# A nanobody against a CdiI immunity protein

The surface covered by this nanobody combined a helical face, where aromatic and aliphatic side chains lay beside acidic ones, with neighboring loops of similarly mixed character. It belonged to the target, a CdiI immunity protein domain-containing protein from Burkholderiaceae.

Target sequence: MHPNESALNSPSEKEAGLNSDNLPWIHSFETYVDFISYVLLSAPDDFPYEDFLRDDQQMNLDKAFDELRNGLVFVETRVKGAEILSRLKSLLDDSFLAYQEGNESTAAHLLQDFEAAVLRASR

Starting nanobody: QVQLVETGGGLVQAGGSLRLSCAASGRLAYLRIVAWFRQAPGTEREFVALIDRDGSTEYADSVKGRFVISRDNDKNMAYLQMNSLKSEDTAIYYCGARAVPPYVDLGSPKAYTYWGQGTQVTVSS

This is the structural model for those sequences.
Amino acid sequence: MHPNESALNSPSEKEAGLNSDNLPWIHSFETYVDFISYVLLSAPDDFPYEDFLRDDQQMNLDKAFDELRNGLVFVETRVKGAEILSRLKSLLDDSFLAYQEGNESTAAHLLQDFEAAVLRASR
Amino acid sequence: QVQLVETGGGLVQAGGSLRLSCAASGRLAYLRIVAWFRQAPGTEREFVALIDRDGSTEYADSVKGRFVISRDNDKNMAYLQMNSLKSEDTAIYYCGARAVPPYVDLGSPKAYTYWGQGTQVTVSS
Repeated sequence: MHPNESALNSPSEKEAGLNSDNLPWIHSFETYVDFISYVLLSAPDDFPYEDFLRDDQQMNLDKAFDELRNGLVFVETRVKGAEILSRLKSLLDDSFLAYQEGNESTAAHLLQDFEAAVLRASR
Repeated sequence: QVQLVETGGGLVQAGGSLRLSCAASGRLAYLRIVAWFRQAPGTEREFVALIDRDGSTEYADSVKGRFVISRDNDKNMAYLQMNSLKSEDTAIYYCGARAVPPYVDLGSPKAYTYWGQGTQVTVSS
């Protein structure tokens, strides 16, 4: 099933119109998964400059993990229990801390575990 | 830190075929859109073809029916099979990629985050 199936086109799931101050990185479960991959490619210090974004919109490690935490709302509707969600939050927190401490290999492995858990929980 | 490297360019006679490869140093599966662009001297970089991770493709009108884009995520490779080559296909061909969904025209080079260095294709009569 493609990410942009009919459920994504329902009025209740449509996002408001985009503008330069409201360019969300994550607006669905499918874009959340894409964003995890983007963070895995870019963290901690290789977030690319995006020509279509203003300078204050450019991504960095702190903003990326804020997006991942805030984006859990799109995962919550698909998980089968509070224990799974608690584990997901712990993996994010541990990965972020590891990046901040310069332990990039550990941080990336934790974020890969997070990605796998997100994909496994989606039903 | 994703590096893309194009290979397979060269000199080929009109009507001939050539297969370009784009090797990714990281996991290609993390790159939602992979695209080929080309640039002839004195022109802007122009869209040739794209492939989504889900296998869907789009082509520029000038190459439809002659070019086929593909990707092999397990081998971290994307390909452009170019058939029935014409002199106007002469250009430097670039592999570009994007991990996140676009909010911009995917036919624009500005939509792509990672780029290779390019490979020259020259079609002679």

Residues are numbered sequentially along each chain, without an antibody numbering scheme. Initially, the binder's CDR1 and CDR2 loops met the target helix between Asp34 and Leu41, while CDR3 spread across target Trp25, Phe35, Tyr38 and Phe52. All structures and outcomes described here were computed, and none was measured experimentally.

## Mutant 1

Changing binder alanine 99 to valine and valine 100 to isoleucine was predicted to be neutral, and neither mutation was kept. The larger CDR3 side chains retained their aromatic partners and reached target Ser37 and Asp34, respectively. However, the binder shifted and its Pro101 left target Thr31 and Asp34, perhaps offsetting the gains.

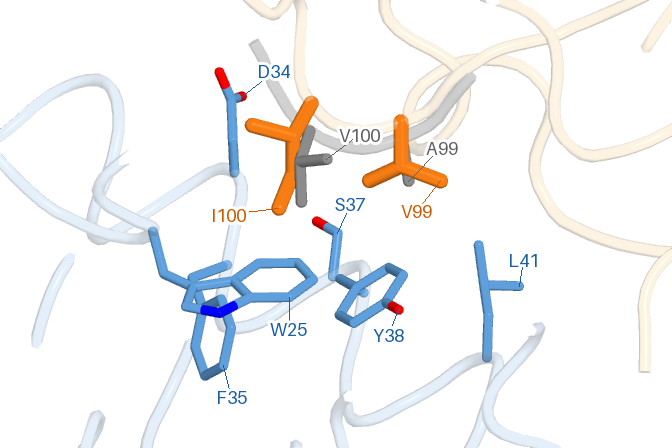
Alanine 99 to valine and valine 100 to isoleucine near target Trp25 and Tyr38, with old side chains gray, new ones orange and target residues blue. Throughout, dashed lines are the polar contacts of just the one model drawn; only those that persist from model to model count as bonds in the text.

## Mutant 2

Together, tyrosine 30 to glutamate and valine 100 to alanine were computed to be unfavorable. In CDR1, Tyr30 had rested against target Ser37, Leu40 and Leu41, while binder Val100 had nestled among target Trp25, Phe35 and Tyr38. The mutant could not be placed reliably, plausibly because both patches lost nonpolar cover.

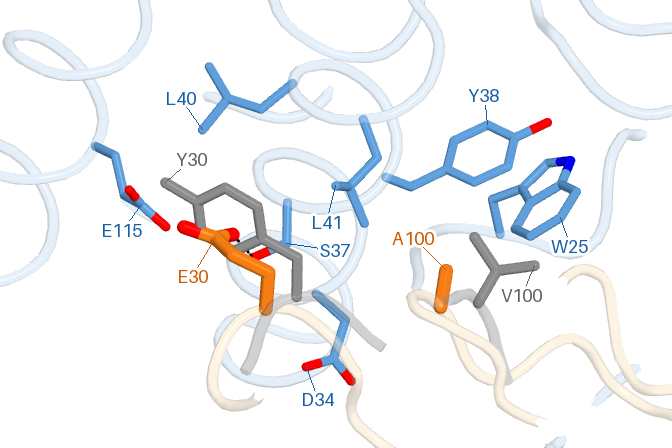
Tyrosine 30 to glutamate and valine 100 to alanine, with target Trp25, Tyr38 and Leu41.

## Mutant 3

The CDR3 mutations arginine 98 to tryptophan and threonine 113 to glycine were predicted to be deleterious. Arg98 had formed a salt bridge with target Glu50 and touched Phe52, and Thr113 had met target Pro48. No dependable arrangement emerged, and the two effects could not be separated.

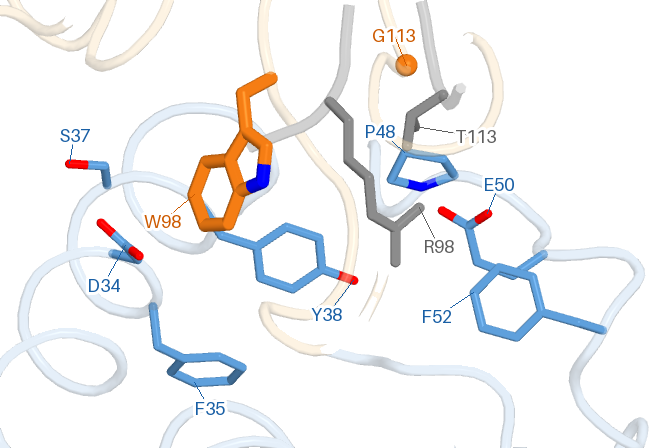
Arginine 98 to tryptophan and threonine 113 to glycine, with target Pro48, Glu50 and Phe52.

## Mutant 4

An unfavorable result was computed for tyrosine 30 to valine with valine 104 to phenylalanine. The binder's position became uncertain. Valine may have covered target Leu40 and Leu41 less well than a ring, or phenylalanine may have crowded CDR3's existing contact with target Phe52.

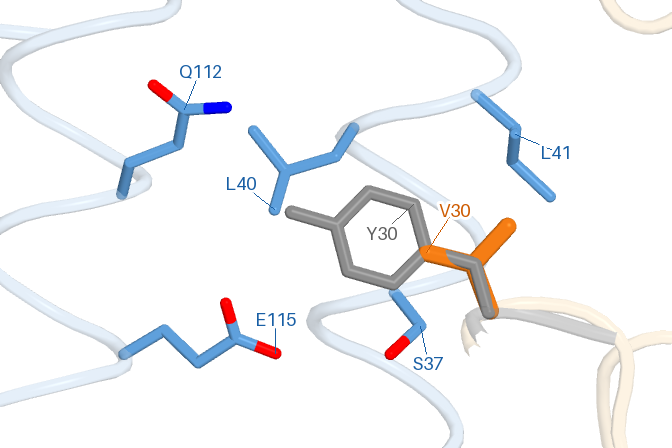
Tyrosine 30 to valine, overlaid on the earlier pose near target Leu40 and Leu41.

## Mutant 5

Pairing tyrosine 30 to asparagine with lysine 110 to arginine was predicted to be deleterious, leaving no reliable complex. In CDR3, Lys110 had lain against target Asp51. Since arginine preserved the charge, the loss of the ring beside the target leucines seemed the likelier cause.

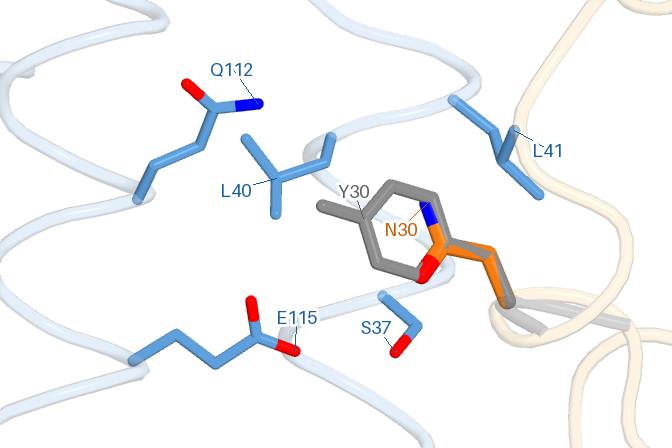
Tyrosine 30 to asparagine, superimposed on the earlier pose beside target Ser37, Leu40 and Leu41.

## Mutant 6

Tyrosine 30 to asparagine, now with tyrosine 114 to valine, was computed to be unfavorable. In CDR3, Tyr114 had only grazed target Leu41, Ser42 and Pro48. Suspicion again fell on binder position 30, although the mutant's contacts could not be established.

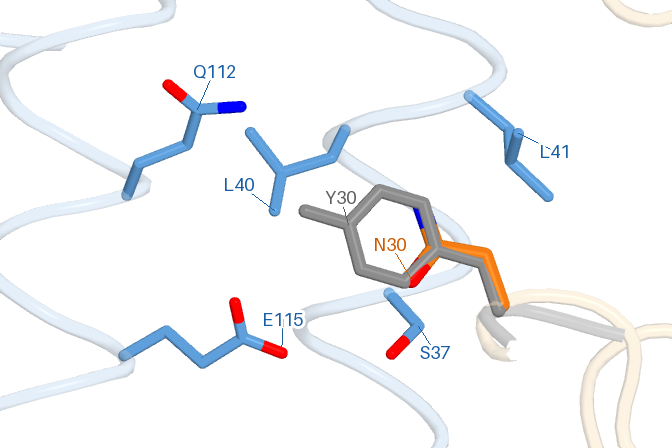
Tyrosine 30 to asparagine, laid onto the earlier pose near target Leu40, Leu41 and Glu115.

## Mutant 7

The single mutation threonine 113 to histidine was predicted to be beneficial. Histidine kept this CDR3 position's contact with target Pro48 and also lay against Glu50, forming a hydrogen bond to it. A longer, polar ring apparently suited the acidic loop. The binder shifted, bringing its Pro102 onto target Trp25, and this mutant became the best design so far.

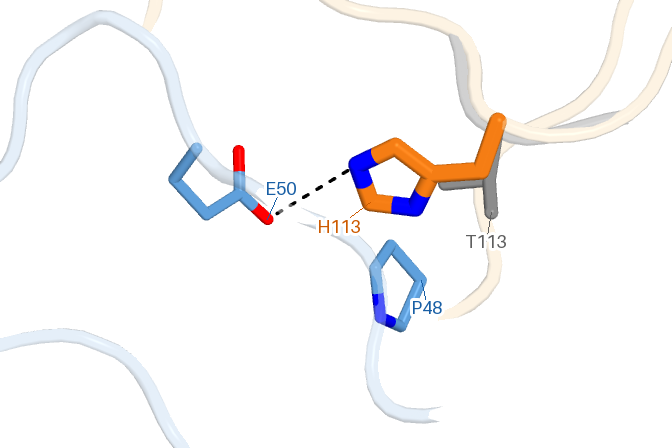
Threonine 113 to histidine beside target Pro48 and Glu50, with the old binder overlaid on the new pose.

## Mutant 8

On its own, arginine 98 to histidine was computed to be strongly unfavorable. It removed the binder side chain that paired with target Glu50, and no trustworthy pose remained. The contacts could not show whether the lost salt bridge or a poorly accommodated ring mattered more.

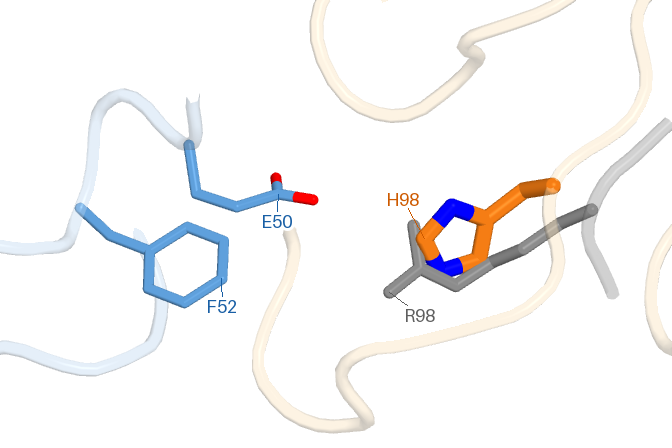
Arginine 98 to histidine near target Glu50 and Phe52.

## Mutant 9

A deleterious effect was predicted for arginine 32 to glutamine in CDR1 with leucine 50 to methionine in CDR2. Arg32 had formed salt bridges with target Glu30 and Asp34, whereas glutamine merely brushed Asp34. The binder moved, and its Tyr30 lost target Leu41. Binder position 50 made no lasting contact in either form, pointing to the lost charge.

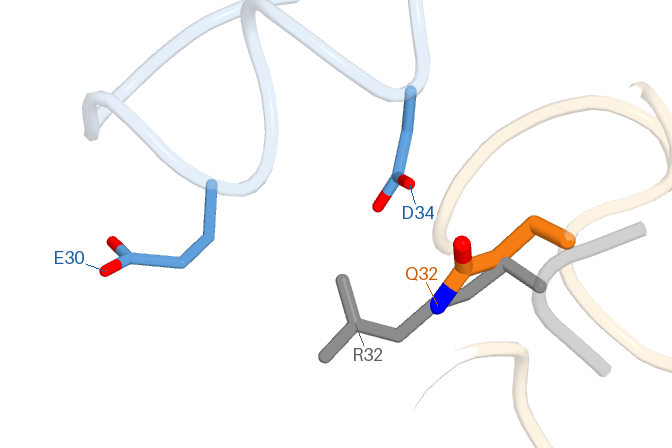
Arginine 32 to glutamine opposite target Glu30 and Asp34.

## Mutant 10

Tyrosine 59 to valine and alanine 99 to lysine were jointly predicted to be strongly deleterious. Tyr59 in CDR2 had made no consistent contact, but Ala99 in CDR3 had sat against target Tyr38. The mutant's placement was unresolved, possibly because a long, charged side chain did not fit there.

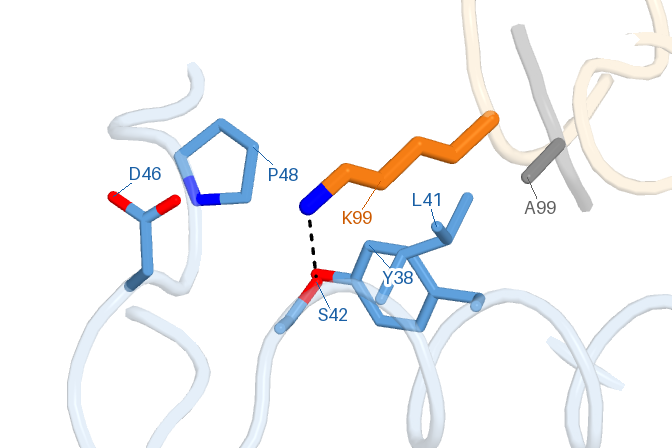
Alanine 99 to lysine near target Tyr38, Leu41 and Pro48.

## Mutant 11

Combining leucine 31 to phenylalanine in CDR1 with arginine 53 to lysine in CDR2 was computed to be strongly favorable. Phenylalanine settled against target Leu41, which leucine had scarcely reached, and lysine preserved the salt bridge to target Asp34.

Elsewhere, binder Arg27 gained a salt bridge to target Glu115, Arg32 leaned on target Asp34, and Tyr103 hydrogen-bonded to the backbone of target Pro24, although Pro102 left target Trp25. Better nonpolar cover probably helped, but neither mutation was tested alone. Both were carried forward.

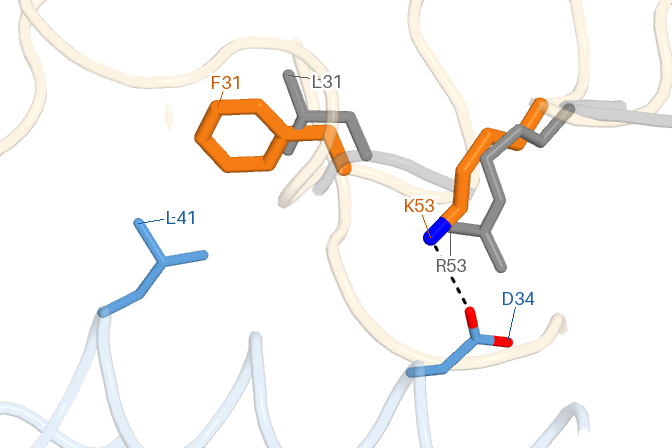
Leucine 31 to phenylalanine and arginine 53 to lysine, with target Asp34 and Leu41.

## Mutant 12

A beneficial effect was predicted for arginine 98 to threonine with proline 102 to isoleucine, and both joined the best design so far. Threonine gave up the salt bridge to target Glu50. Isoleucine met target Trp25, Glu50 and Phe52, where proline had made no steady contact.

As the binder shifted, its Val100 and His113 gained packing against target Asp34 and Glu50, respectively, while Pro101 left target Thr31 and Tyr103 left target Pro24. The new packing plausibly outweighed these losses, and the salt bridge was dispensable in this setting.

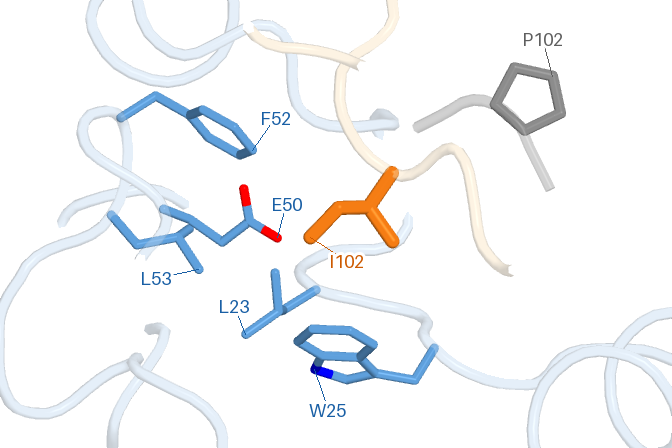
Proline 102 to isoleucine near target Trp25, Glu50 and Phe52, with the old binder overlaid on the new pose.

## Mutant 13

Valine 100 to histidine with isoleucine 102 to leucine was predicted to be neutral and was not retained. Histidine kept valine's partners and added a hydrogen bond to the backbone of target Trp25, while leucine exchanged target Glu50 for Leu23. Binder Arg27 lost its salt bridge to target Glu115, perhaps cancelling any gain.

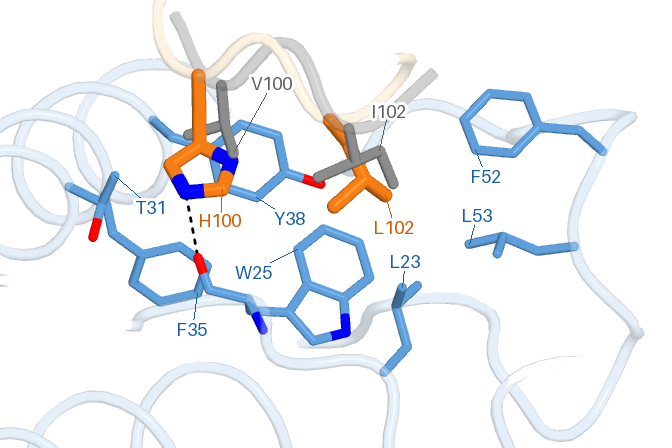
Valine 100 to histidine and isoleucine 102 to leucine, with target Leu23, Trp25 and Tyr38.

## Mutant 14

Changing tyrosine 30 to isoleucine and tyrosine 114 to leucine was computed to be highly unfavorable. Both binder rings had touched target Leu41, and Tyr114 by now also hydrogen-bonded to its backbone. Aliphatic replacements offered neither flat faces nor a hydroxyl, which may explain why no convincing complex emerged.

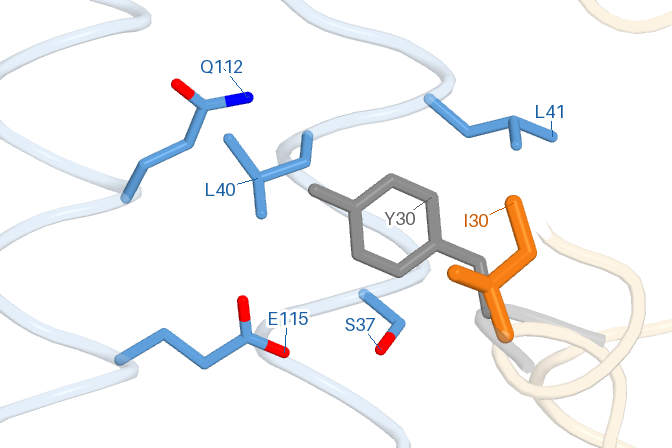
Tyrosine 30 to isoleucine near target Ser37, Leu40 and Leu41.

## Mutant 15

A neutral outcome was predicted for tyrosine 30 to histidine with isoleucine 102 to valine, leaving the best design so far unchanged. Histidine maintained contact with target Ser37, Leu40 and Leu41, suggesting that another flat ring could serve. Valine lost target Glu50 but still reached Trp25 and Phe52.

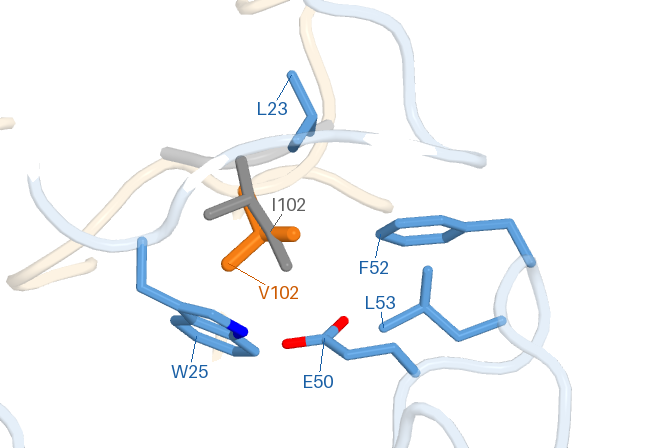
Isoleucine 102 to valine beside target Trp25, Glu50 and Phe52.

## Mutant 16

The CDR1 pair phenylalanine 31 to glutamine and arginine 32 to leucine was predicted to be severely deleterious. Glutamine left target Leu41 and hydrogen-bonded to Ser37 and Glu115, while leucine forfeited the salt bridges to target Glu30 and Asp34. In the shifted complex, binder Leu28 reached target Leu40, but Tyr30 lost its hold on the helix. The new contacts apparently could not compensate.

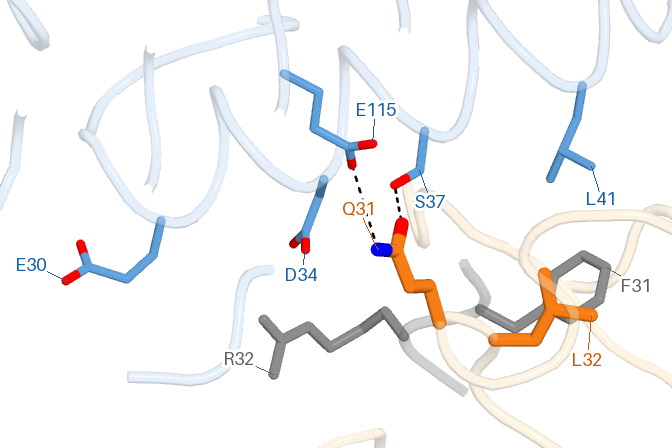
Phenylalanine 31 to glutamine and arginine 32 to leucine, with target Glu30, Asp34, Leu41 and Glu115.

## Mutant 17

Arginine 32 to methionine with isoleucine 102 to leucine was computed to be strongly unfavorable. Methionine lost the salt bridges and only skimmed target Asp34, which binder Val100 also left as the pose moved. Leucine kept isoleucine's partners and had appeared in a neutral mutant, so the missing positive charge was the likelier cause.

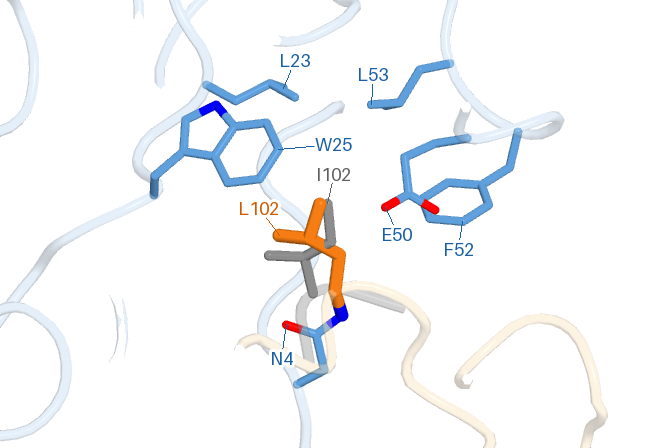
Isoleucine 102 to leucine near target Trp25, Glu50 and Phe52.

## The resulting design

Mutant 12 was the best design overall and was predicted to be far more favorable than the start. It carried leucine 31 to phenylalanine, arginine 53 to lysine, arginine 98 to threonine, proline 102 to isoleucine and threonine 113 to histidine.

Final sequence: QVQLVETGGGLVQAGGSLRLSCAASGRLAYFRIVAWFRQAPGTEREFVALIDKDGSTEYADSVKGRFVISRDNDKNMAYLQMNSLKSEDTAIYYCGATAVPIYVDLGSPKAYHYWGQGTQVTVSS

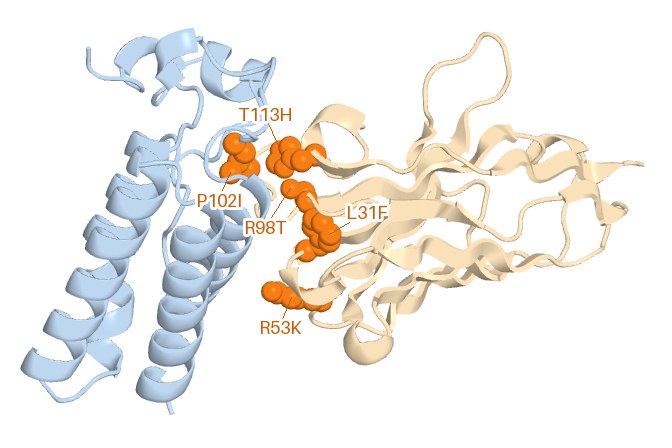
The final complex, with the target pale blue, the binder pale orange and the mutated side chains as orange spheres.

Along the target helix, the predictions favored rings at binder positions 30 and 31 against target Leu41, with binder Tyr114 alongside. They also favored positive charge nearby: binder Arg32 faced target Glu30 and Asp34, and binder Lys53 shared Asp34. In CDR3, they favored a small residue at 99, valine or a moderately larger side chain at 100, an aliphatic one at 102 against target Trp25 and Phe52, and histidine at 113 for a hydrogen bond to target Glu50.

The predictions disfavored binders with no ring at 30, no positive charge at 32, a ring at 98 or lysine at 99. Because most mutations came in pairs, these preferences remained largely inferences, and extra hydrogen bonds alone did not ensure a better design.